The starting design was a 67-residue minibinder, set against a bacterial protein containing the putative catalytic core domain of the NTP pyrophosphohydrolase MazG. Both the structures and the binding outcomes described here were computed, not measured.

Target sequence: MKKFDSNYKLLEDMYRDGYFPNFLVDKVKNLVQEVITLLETGERDLENIQRKFDEMTLAINDLEEEFEENDSELETAARESIGETVAYILEWFDIDIDVETAISEREW

Starting binder sequence: MSKSERRRRRYERDREGFLAAVERYRAARRAAAETGREEEVRELFRRRASWYGPFPEAFLEVLAADQ

Folding the sequences together gives this model.
């Protein structure tokens, strides 16, 4: 059972950017963490992993309204931060899924 | 903040992000030239073009012009 990199800071660029309210970035981080938690159990079936990424991504879609209500939005910087975080997770666990496929359900 | 102010702010952030991404691509391509890996860098950025601004086609045009 492989544990995720304890030194990697999830969504660091979003936290550093005052455009994104920290409490909303926390919600995105918690959703990303749910995928990490699955992979730490040893799950390696690509279909199950893709379903878990779909759940994460659809839940992030649902947060878009909350970002908007707080004078924010999931845009280029958010796409980069989330995409880079997902890419790191995929590489760390050696999962053969392209990042754009993993987050293909995004509406942002 | 008004609706029009929110749209303008998003546009400015997306435009700034696009321009920064072009600079990152060009820097990564130059670094990759030292080991002949320019095409790997170009393909990576091509797959992620939709991250860079409101019109991913504009980023794809940057990559195509760079062949």
């Amino acid at each position: 059972m492989k544990k995720f990199d304890s030194n990697y800071k999830l969504l660091e660029d979003m936290y550093r950017d005052g455009y994104f309210p920290n409490f909303l970035v926390d919600k995105v981080k918690n959703l990303v963490q749910e995928v990490i938690t699955l992979l730490e159990t040893g799950e390696r079936d690509l279909e199950n992993i893709q379903r878990k990424f779909d759940e994460m991504t659809l839940a992030i879609n649902d947060l878009e309204e909350e970002f908007e209500e707080n004078d924010s939005e999931l845009e280029t910087a958010a796409r980069e931060s989330i995409g880079e975080t997902v890419a790191y997770i995929l590489e760390w666990f050696d999962i053969d899924i392209d990042v754009e496929t993993a987050i293909s359900e995004r509406e942002w | 903040m008004s609706k029009s102010e929110r749209r303008r702010r998003r546009y400015e952030r997306d435009r700034e992000g696009f321009l920064a991404a072009v600079e990152r691509y060009r820097a990564a391509r130059r670094a990759a030239a030292e080991t002949g890996r320019e095409e790997e860098v170009r393909e990576l950025f091509r797959r992620r073009a939709s991250w860079y601004g409101p019109f991913p086609e504009a980023f794809l045009e940057v990559l195509a012009a760079d062949q």

The binder's first helix lay along acidic target loops, with its Arg6, Arg10 and Arg13 forming salt bridges and its Asp14 meeting the target's Thr76 and Arg79. From the second helix, Trp51 rested on the target's helical surface around Gly83. Each candidate was compared with the template, meaning the best design up to that point.

## Candidate 1: position 48

Methionine went in place of Arg48, a second-helix residue that only grazed the target's Ala87 and Val99. Bearing this substitution, the binder was predicted to bind far less strongly. No reliable pose emerged. Such light contacts did not explain the loss, though removing a positive charge near an acidic target may have contributed.

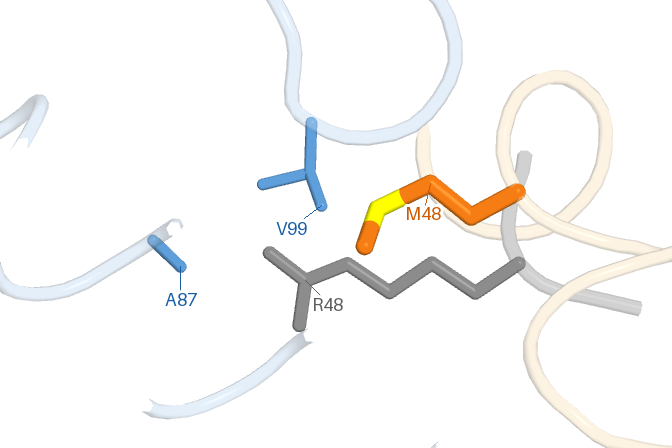
Methionine in place of Arg48 near the target's Ala87 and Val99, with the old side chain gray, the new one orange and target residues blue. Dashes in these pictures mark polar contacts in a single prediction; only those that persist from model to model count as bonds in the text.

## Candidate 2: position 13

Tryptophan went in place of Arg13, which reached from the first helix to form salt bridges with the target's Asp17 and Glu75 and lay against Tyr19 and Glu75. With this change, predicted affinity fell steeply, and the binder had no convincing placement. A bulky, neutral ring was presumably a poor substitute for a flexible cation between two carboxylates.

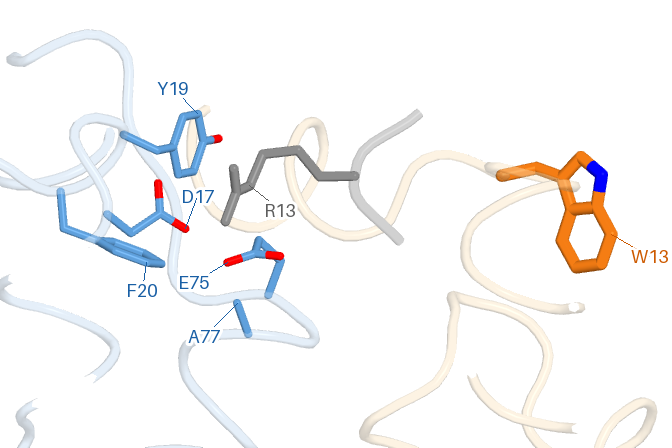
Tryptophan in place of Arg13, overlaid on the earlier pose, with the target's Asp17, Tyr19 and Glu75.

## Candidate 3: position 1

Isoleucine went in place of Met1, which touched the target's Asp71 from the binder's terminal loop. When it was introduced, modelled binding weakened. Ile1 still touched Asp71, but the binder's Arg9 came off the target's Tyr19. The branched side chain may have shifted the start of the helix.

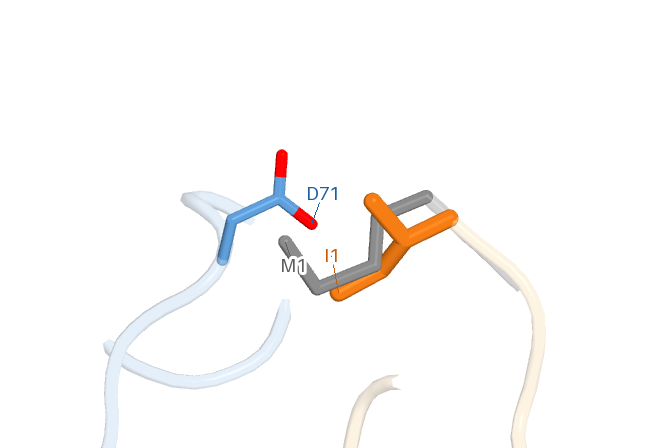
Isoleucine in place of Met1, beside the target's Asp71.

## Candidate 4: position 14

Asparagine went in place of Asp14 in the first helix. The aspartate hydrogen-bonded to the side chain and backbone of the target's Thr76 and formed a salt bridge with Arg79, while sitting near the like charge of Glu75. Once the substitution was made, the binder was expected to grip about as tightly as the template.

Asn14 retained only a hydrogen bond to Thr76. Relief from repulsion may have offset the lost bonds, in a side chain of nearly the same shape. The template stayed unchanged.

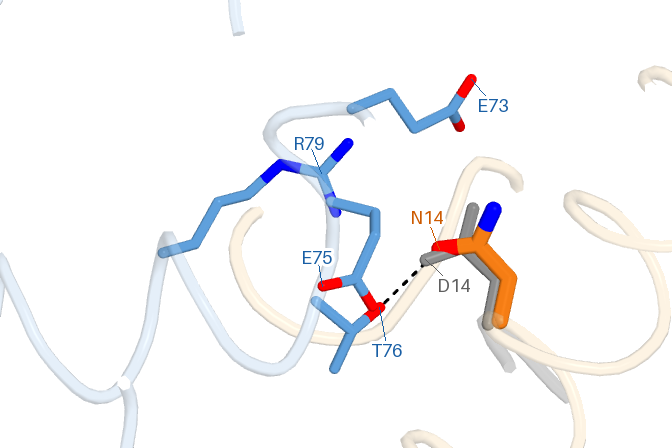
Asparagine in place of Asp14, with the target's Glu75, Thr76 and Arg79.

## Candidate 5: position 24

Lysine went in place of Arg24, the first-helix partner in a salt bridge with the target's Glu80. The computed outcome was a complex of much the same stability. Lys24 paired with both Glu80 and Glu84, while the binder's Trp51 stopped packing against the target's Arg79. Either cation seemed adequate here, and the substitution was not kept.

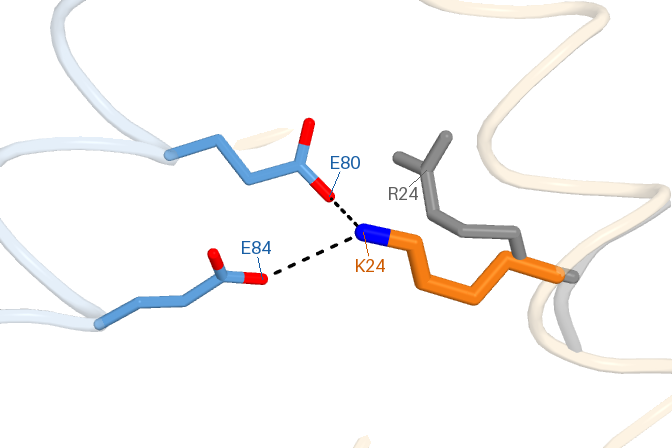
Lysine in place of Arg24, with the target's Glu80 and Glu84.

## Candidate 6: position 44

Tyrosine went in place of Leu44, which had no consistent target contact from its place in the second helix. This variant was predicted to engage the target more strongly than the template did.

Tyr44 hydrogen-bonded to the target's Glu84, which also gained a salt bridge from the binder's Arg48 and packing from Trp51. The longer, hydroxyl-tipped side chain probably helped organize these contacts around a carboxylate that leucine could not bond with. This candidate became the template.

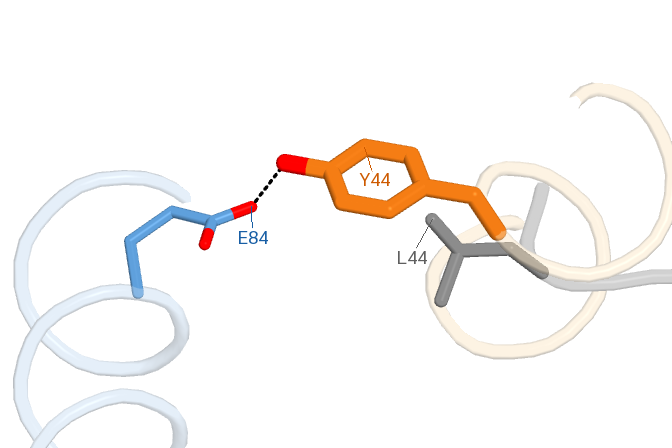
Tyrosine in place of Leu44, with the target's Glu84.

## Candidate 7: position 13

Methionine went in place of Arg13, which still bridged the target's Asp17 and Glu75 and leaned on Tyr19. Bearing methionine, the binder bound far less strongly in the prediction, without settling into a dependable pose. Methionine is long and flexible but uncharged, which suggested that reach alone was insufficient.

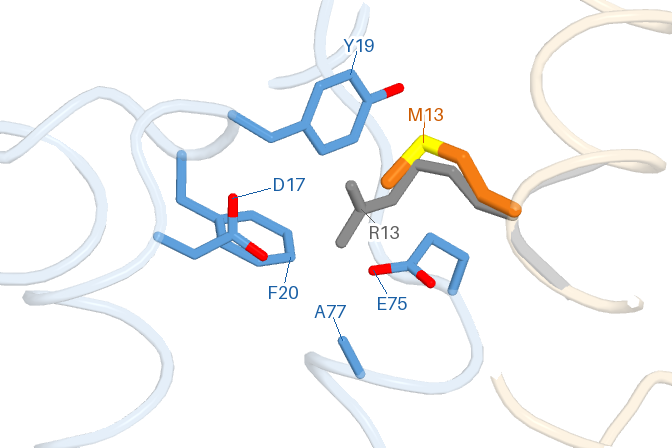
Methionine in place of Arg13, with the target's Asp17, Tyr19 and Glu75.

## Candidate 8: position 55

Tyrosine went in place of Phe55, a loop residue with no lasting hold on the target. With the added hydroxyl, predicted affinity increased.

Tyr55 made no lasting target contact either. The distant salt bridge between the binder's Arg6 and the target's Asp71, present at the start but absent from the template, returned. An effect on the binder's own conformation was possible, but the contacts did not establish a cause. Tyr55 was carried forward alongside Tyr44.

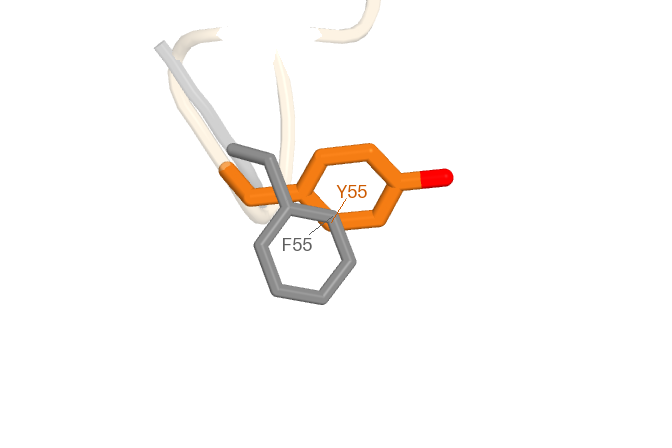
Tyrosine in place of Phe55, with no target residue near enough to draw.

## Candidate 9: position 13

Alanine went in place of Arg13, the binder's link to the target's Asp17, Tyr19 and Glu75. When alanine was introduced, computed binding weakened greatly. Ala13 merely touched Glu75, and the binder's Arg6 also lost its salt bridge to the target's Asp71. With small, flexible and aromatic replacements all faring badly, the missing charge was the likeliest common cause.

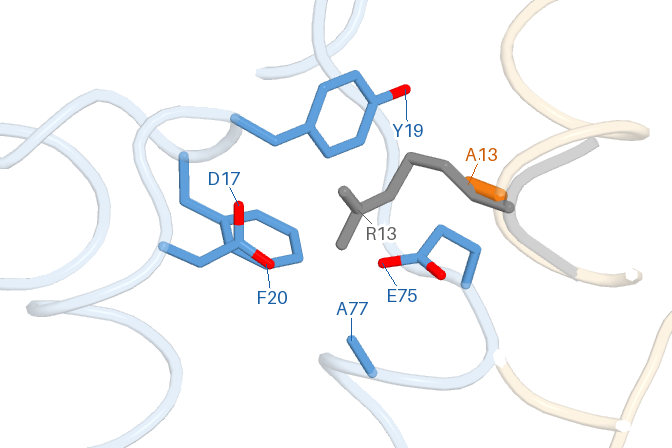
Alanine in place of Arg13, with the target's Asp17, Tyr19 and Glu75.

## Candidate 10: position 11

Glutamate went in place of Tyr11, a first-helix residue without a regular partner on the target. Once it was in, the binder was expected to grip more loosely than the template.

Glu11 found no partner either, yet the binder's Arg6 and Asp14 lost their salt bridges, and Trp51 lost a backbone hydrogen bond that the template made to the target's Thr76. The ring may have supported the binder's fold, or the added negative charge may have been unwelcome near the acidic loops.

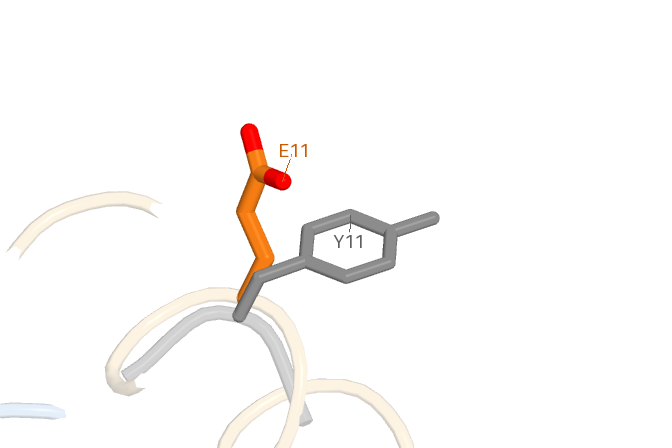
Glutamate in place of Tyr11, with no target residue close enough to show.

## Candidate 11: position 14

Glutamate went in place of Asp14, which bonded to the target's Thr76 and Arg79 next to Glu75. The modelled outcome was a severely destabilized complex.

Glu14 preserved all of those interactions and additionally pressed against Glu75. The extra methylene may have crowded two like charges together, though the contacts alone hardly accounted for so large a drop.

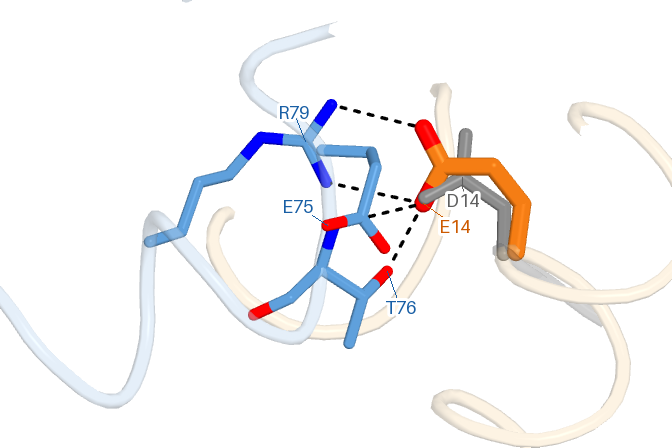
Glutamate in place of Asp14, with the target's Glu75, Thr76 and Arg79.

## Candidate 12: position 51

Leucine went in place of Trp51 in the second helix. The tryptophan covered the target's Arg79, Glu80, Gly83, Glu84 and Val99, hydrogen-bonded to Glu100, and bonded through its backbone to Thr76 and Arg79. The leucine variant was predicted to engage the target far less strongly than the template did.

Leu51 touched only Arg79 and Gly83. The binder's Asp14, Arg47 and Ser50 lost bonds to the target's Arg79, Asp98 and Arg106, respectively. New bonds from the binder's Arg48 to Glu91 and Tyr52 to Glu84 did not compensate. Leucine probably could not fill the space over the glycine, and its side chain had no donor for Glu100.

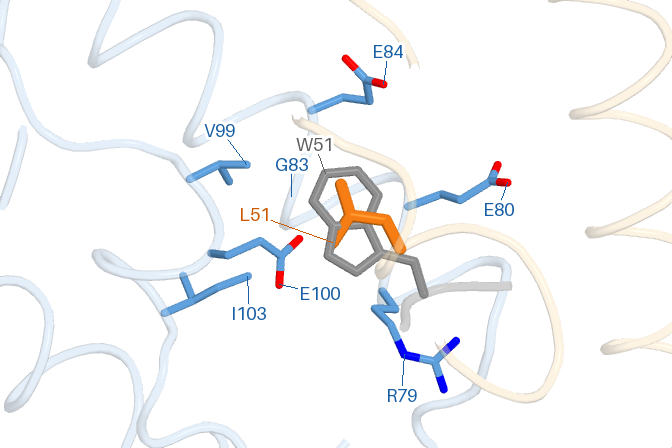
Leucine in place of Trp51, with the target's Arg79, Gly83, Val99 and Glu100.

## Candidate 13: position 14

Tyrosine went in place of Asp14, the binder's partner for the target's Thr76 and Arg79. Bearing tyrosine, the binder was computed to bind much less strongly. Tyr14 instead hydrogen-bonded to the target's Glu73 and lay against Glu73 and Glu75, while the binder's Trp51 lost its backbone bond to Thr76. The ring was apparently too large to occupy the aspartate's place.

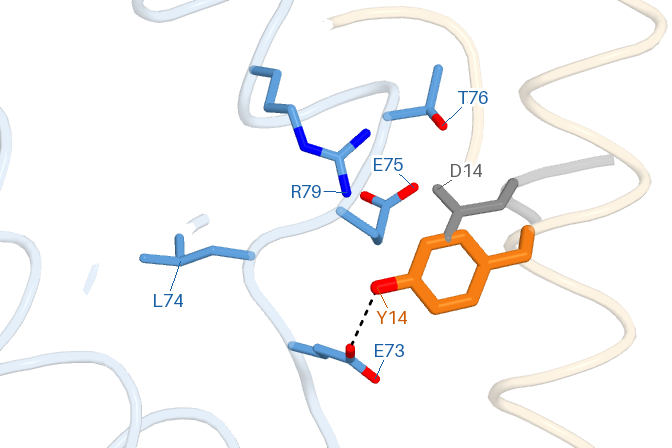
Tyrosine in place of Asp14, with the target's Glu73, Glu75, Thr76 and Arg79.

## Candidate 14: position 6

Glutamate went in place of Arg6, which formed a salt bridge from the first helix to the target's Asp71. With the charge reversed, expected affinity dropped sharply. Glu6 sat close to Asp71, and the backbone bond from the binder's Trp51 to the target's Thr76 disappeared. Turning attraction into repulsion was the likely cause.

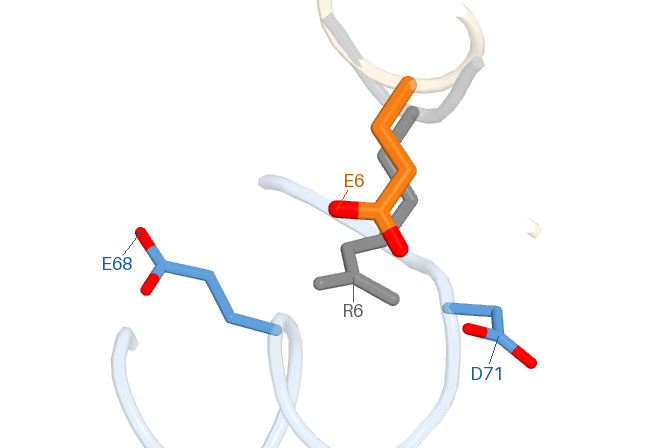
Glutamate in place of Arg6, with the target's Glu68 and Asp71.

## Candidate 15: position 14

Threonine went in place of Asp14, with its bonds to the target's Thr76 and Arg79. When threonine was introduced, predicted binding became far weaker, and no trustworthy pose remained. Since neutral asparagine had been tolerated on the earlier template, shape was a likelier reason than charge. Threonine is shorter and branches close to the backbone, which also suits helices poorly.

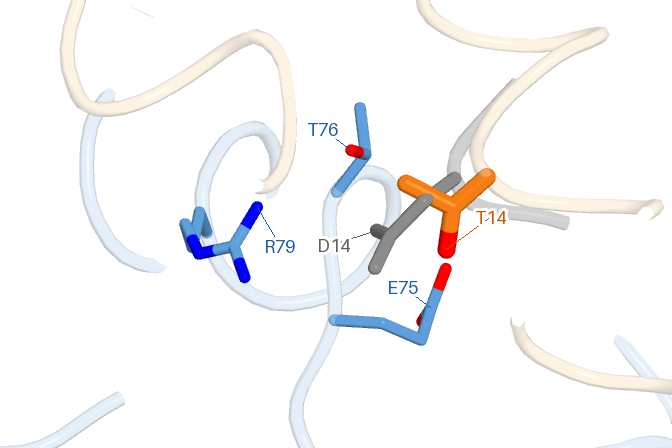
Threonine in place of Asp14, superimposed on the earlier pose, with the target's Glu75, Thr76 and Arg79.

## Candidate 16: position 13

Tryptophan again went in place of Arg13, the partner of the target's Asp17, Tyr19 and Glu75, this time with Tyr44 and Tyr55 present. Once it was in, the binder was expected to grip far more loosely than the template. It again lacked a credible pose, suggesting that gains elsewhere could not cover for these salt bridges.

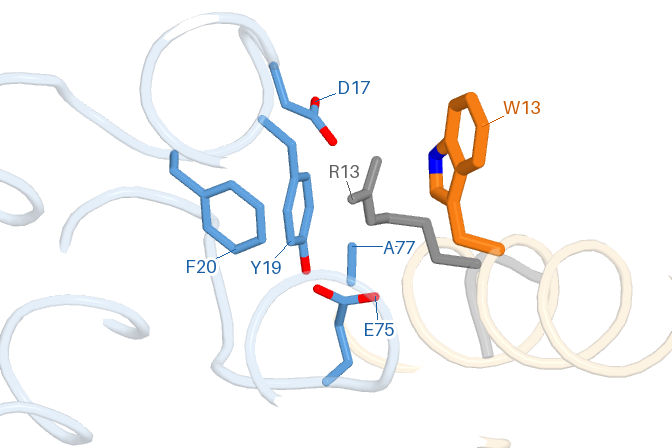
Tryptophan in place of Arg13, laid over the template's pose, with the target's Asp17, Tyr19 and Glu75.

## Candidate 17: position 51

Histidine went in place of Trp51, whose ring spanned the target surface around Gly83 and bonded to Glu100. The computed outcome was a greatly destabilized complex.

His51 kept the Glu100 bond and packing on Arg79 and Val99, but lost the other contacts. The binder's Ser50 gained a backbone bond to the target's Arg106, while Arg6 and Asp14 lost their salt bridges and Tyr44 its hydrogen bond. Taken with leucine, this suggested that the site needed the indole's breadth, and that a donor alone was not enough.

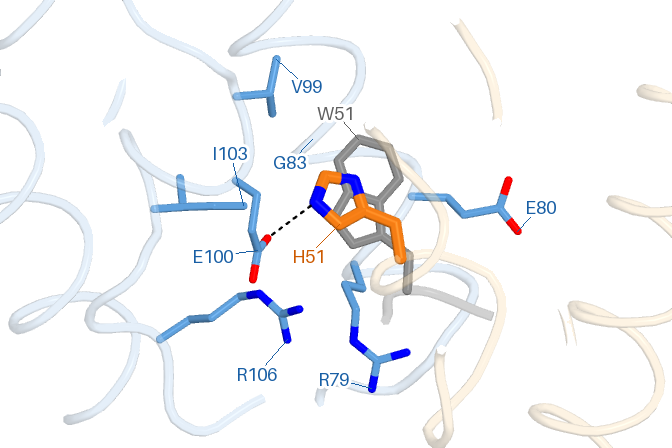
Histidine in place of Trp51, with the target's Arg79, Gly83, Val99 and Glu100.

## The final design and what the target wants

The best design was candidate 8, with tyrosine in place of both Leu44 and Phe55. It had a confidently modelled interface and was predicted to bind far better than the starting design.

Final binder sequence: MSKSERRRRRYERDREGFLAAVERYRAARRAAAETGREEEVREYFRRRASWYGPYPEAFLEVLAADQ

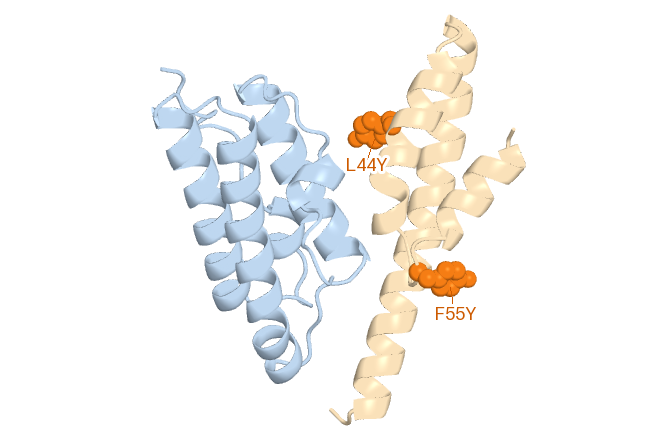
The whole final complex, with the target pale blue, the binder pale orange and the substituted Tyr44 and Tyr55 side chains as orange spheres.

The predictions favored positive charge facing the target's acidic residues, especially the binder's Arg13 between Asp17 and Glu75, along with Arg6 at Asp71 and Arg48, which came to pair with Glu84. At binder position 24, arginine and lysine served equally. Position 14 called for the compact shape of aspartate or asparagine against the target's Thr76. Position 51 called for tryptophan over the target's Gly83 and Val99, supported by the hydroxyl of Tyr44 at Glu84. Away from the interface, the predictions preferred Tyr55 and the original Tyr11, for reasons that remained uncertain.

They disfavored neutral residues at binder positions 13 and 48, glutamate at 6 or 11, longer, bulkier or beta-branched side chains at 14, smaller ones at 51, and isoleucine at 1. Keeping or adding contacts did not by itself improve predicted binding, as Glu14 and Lys24 showed.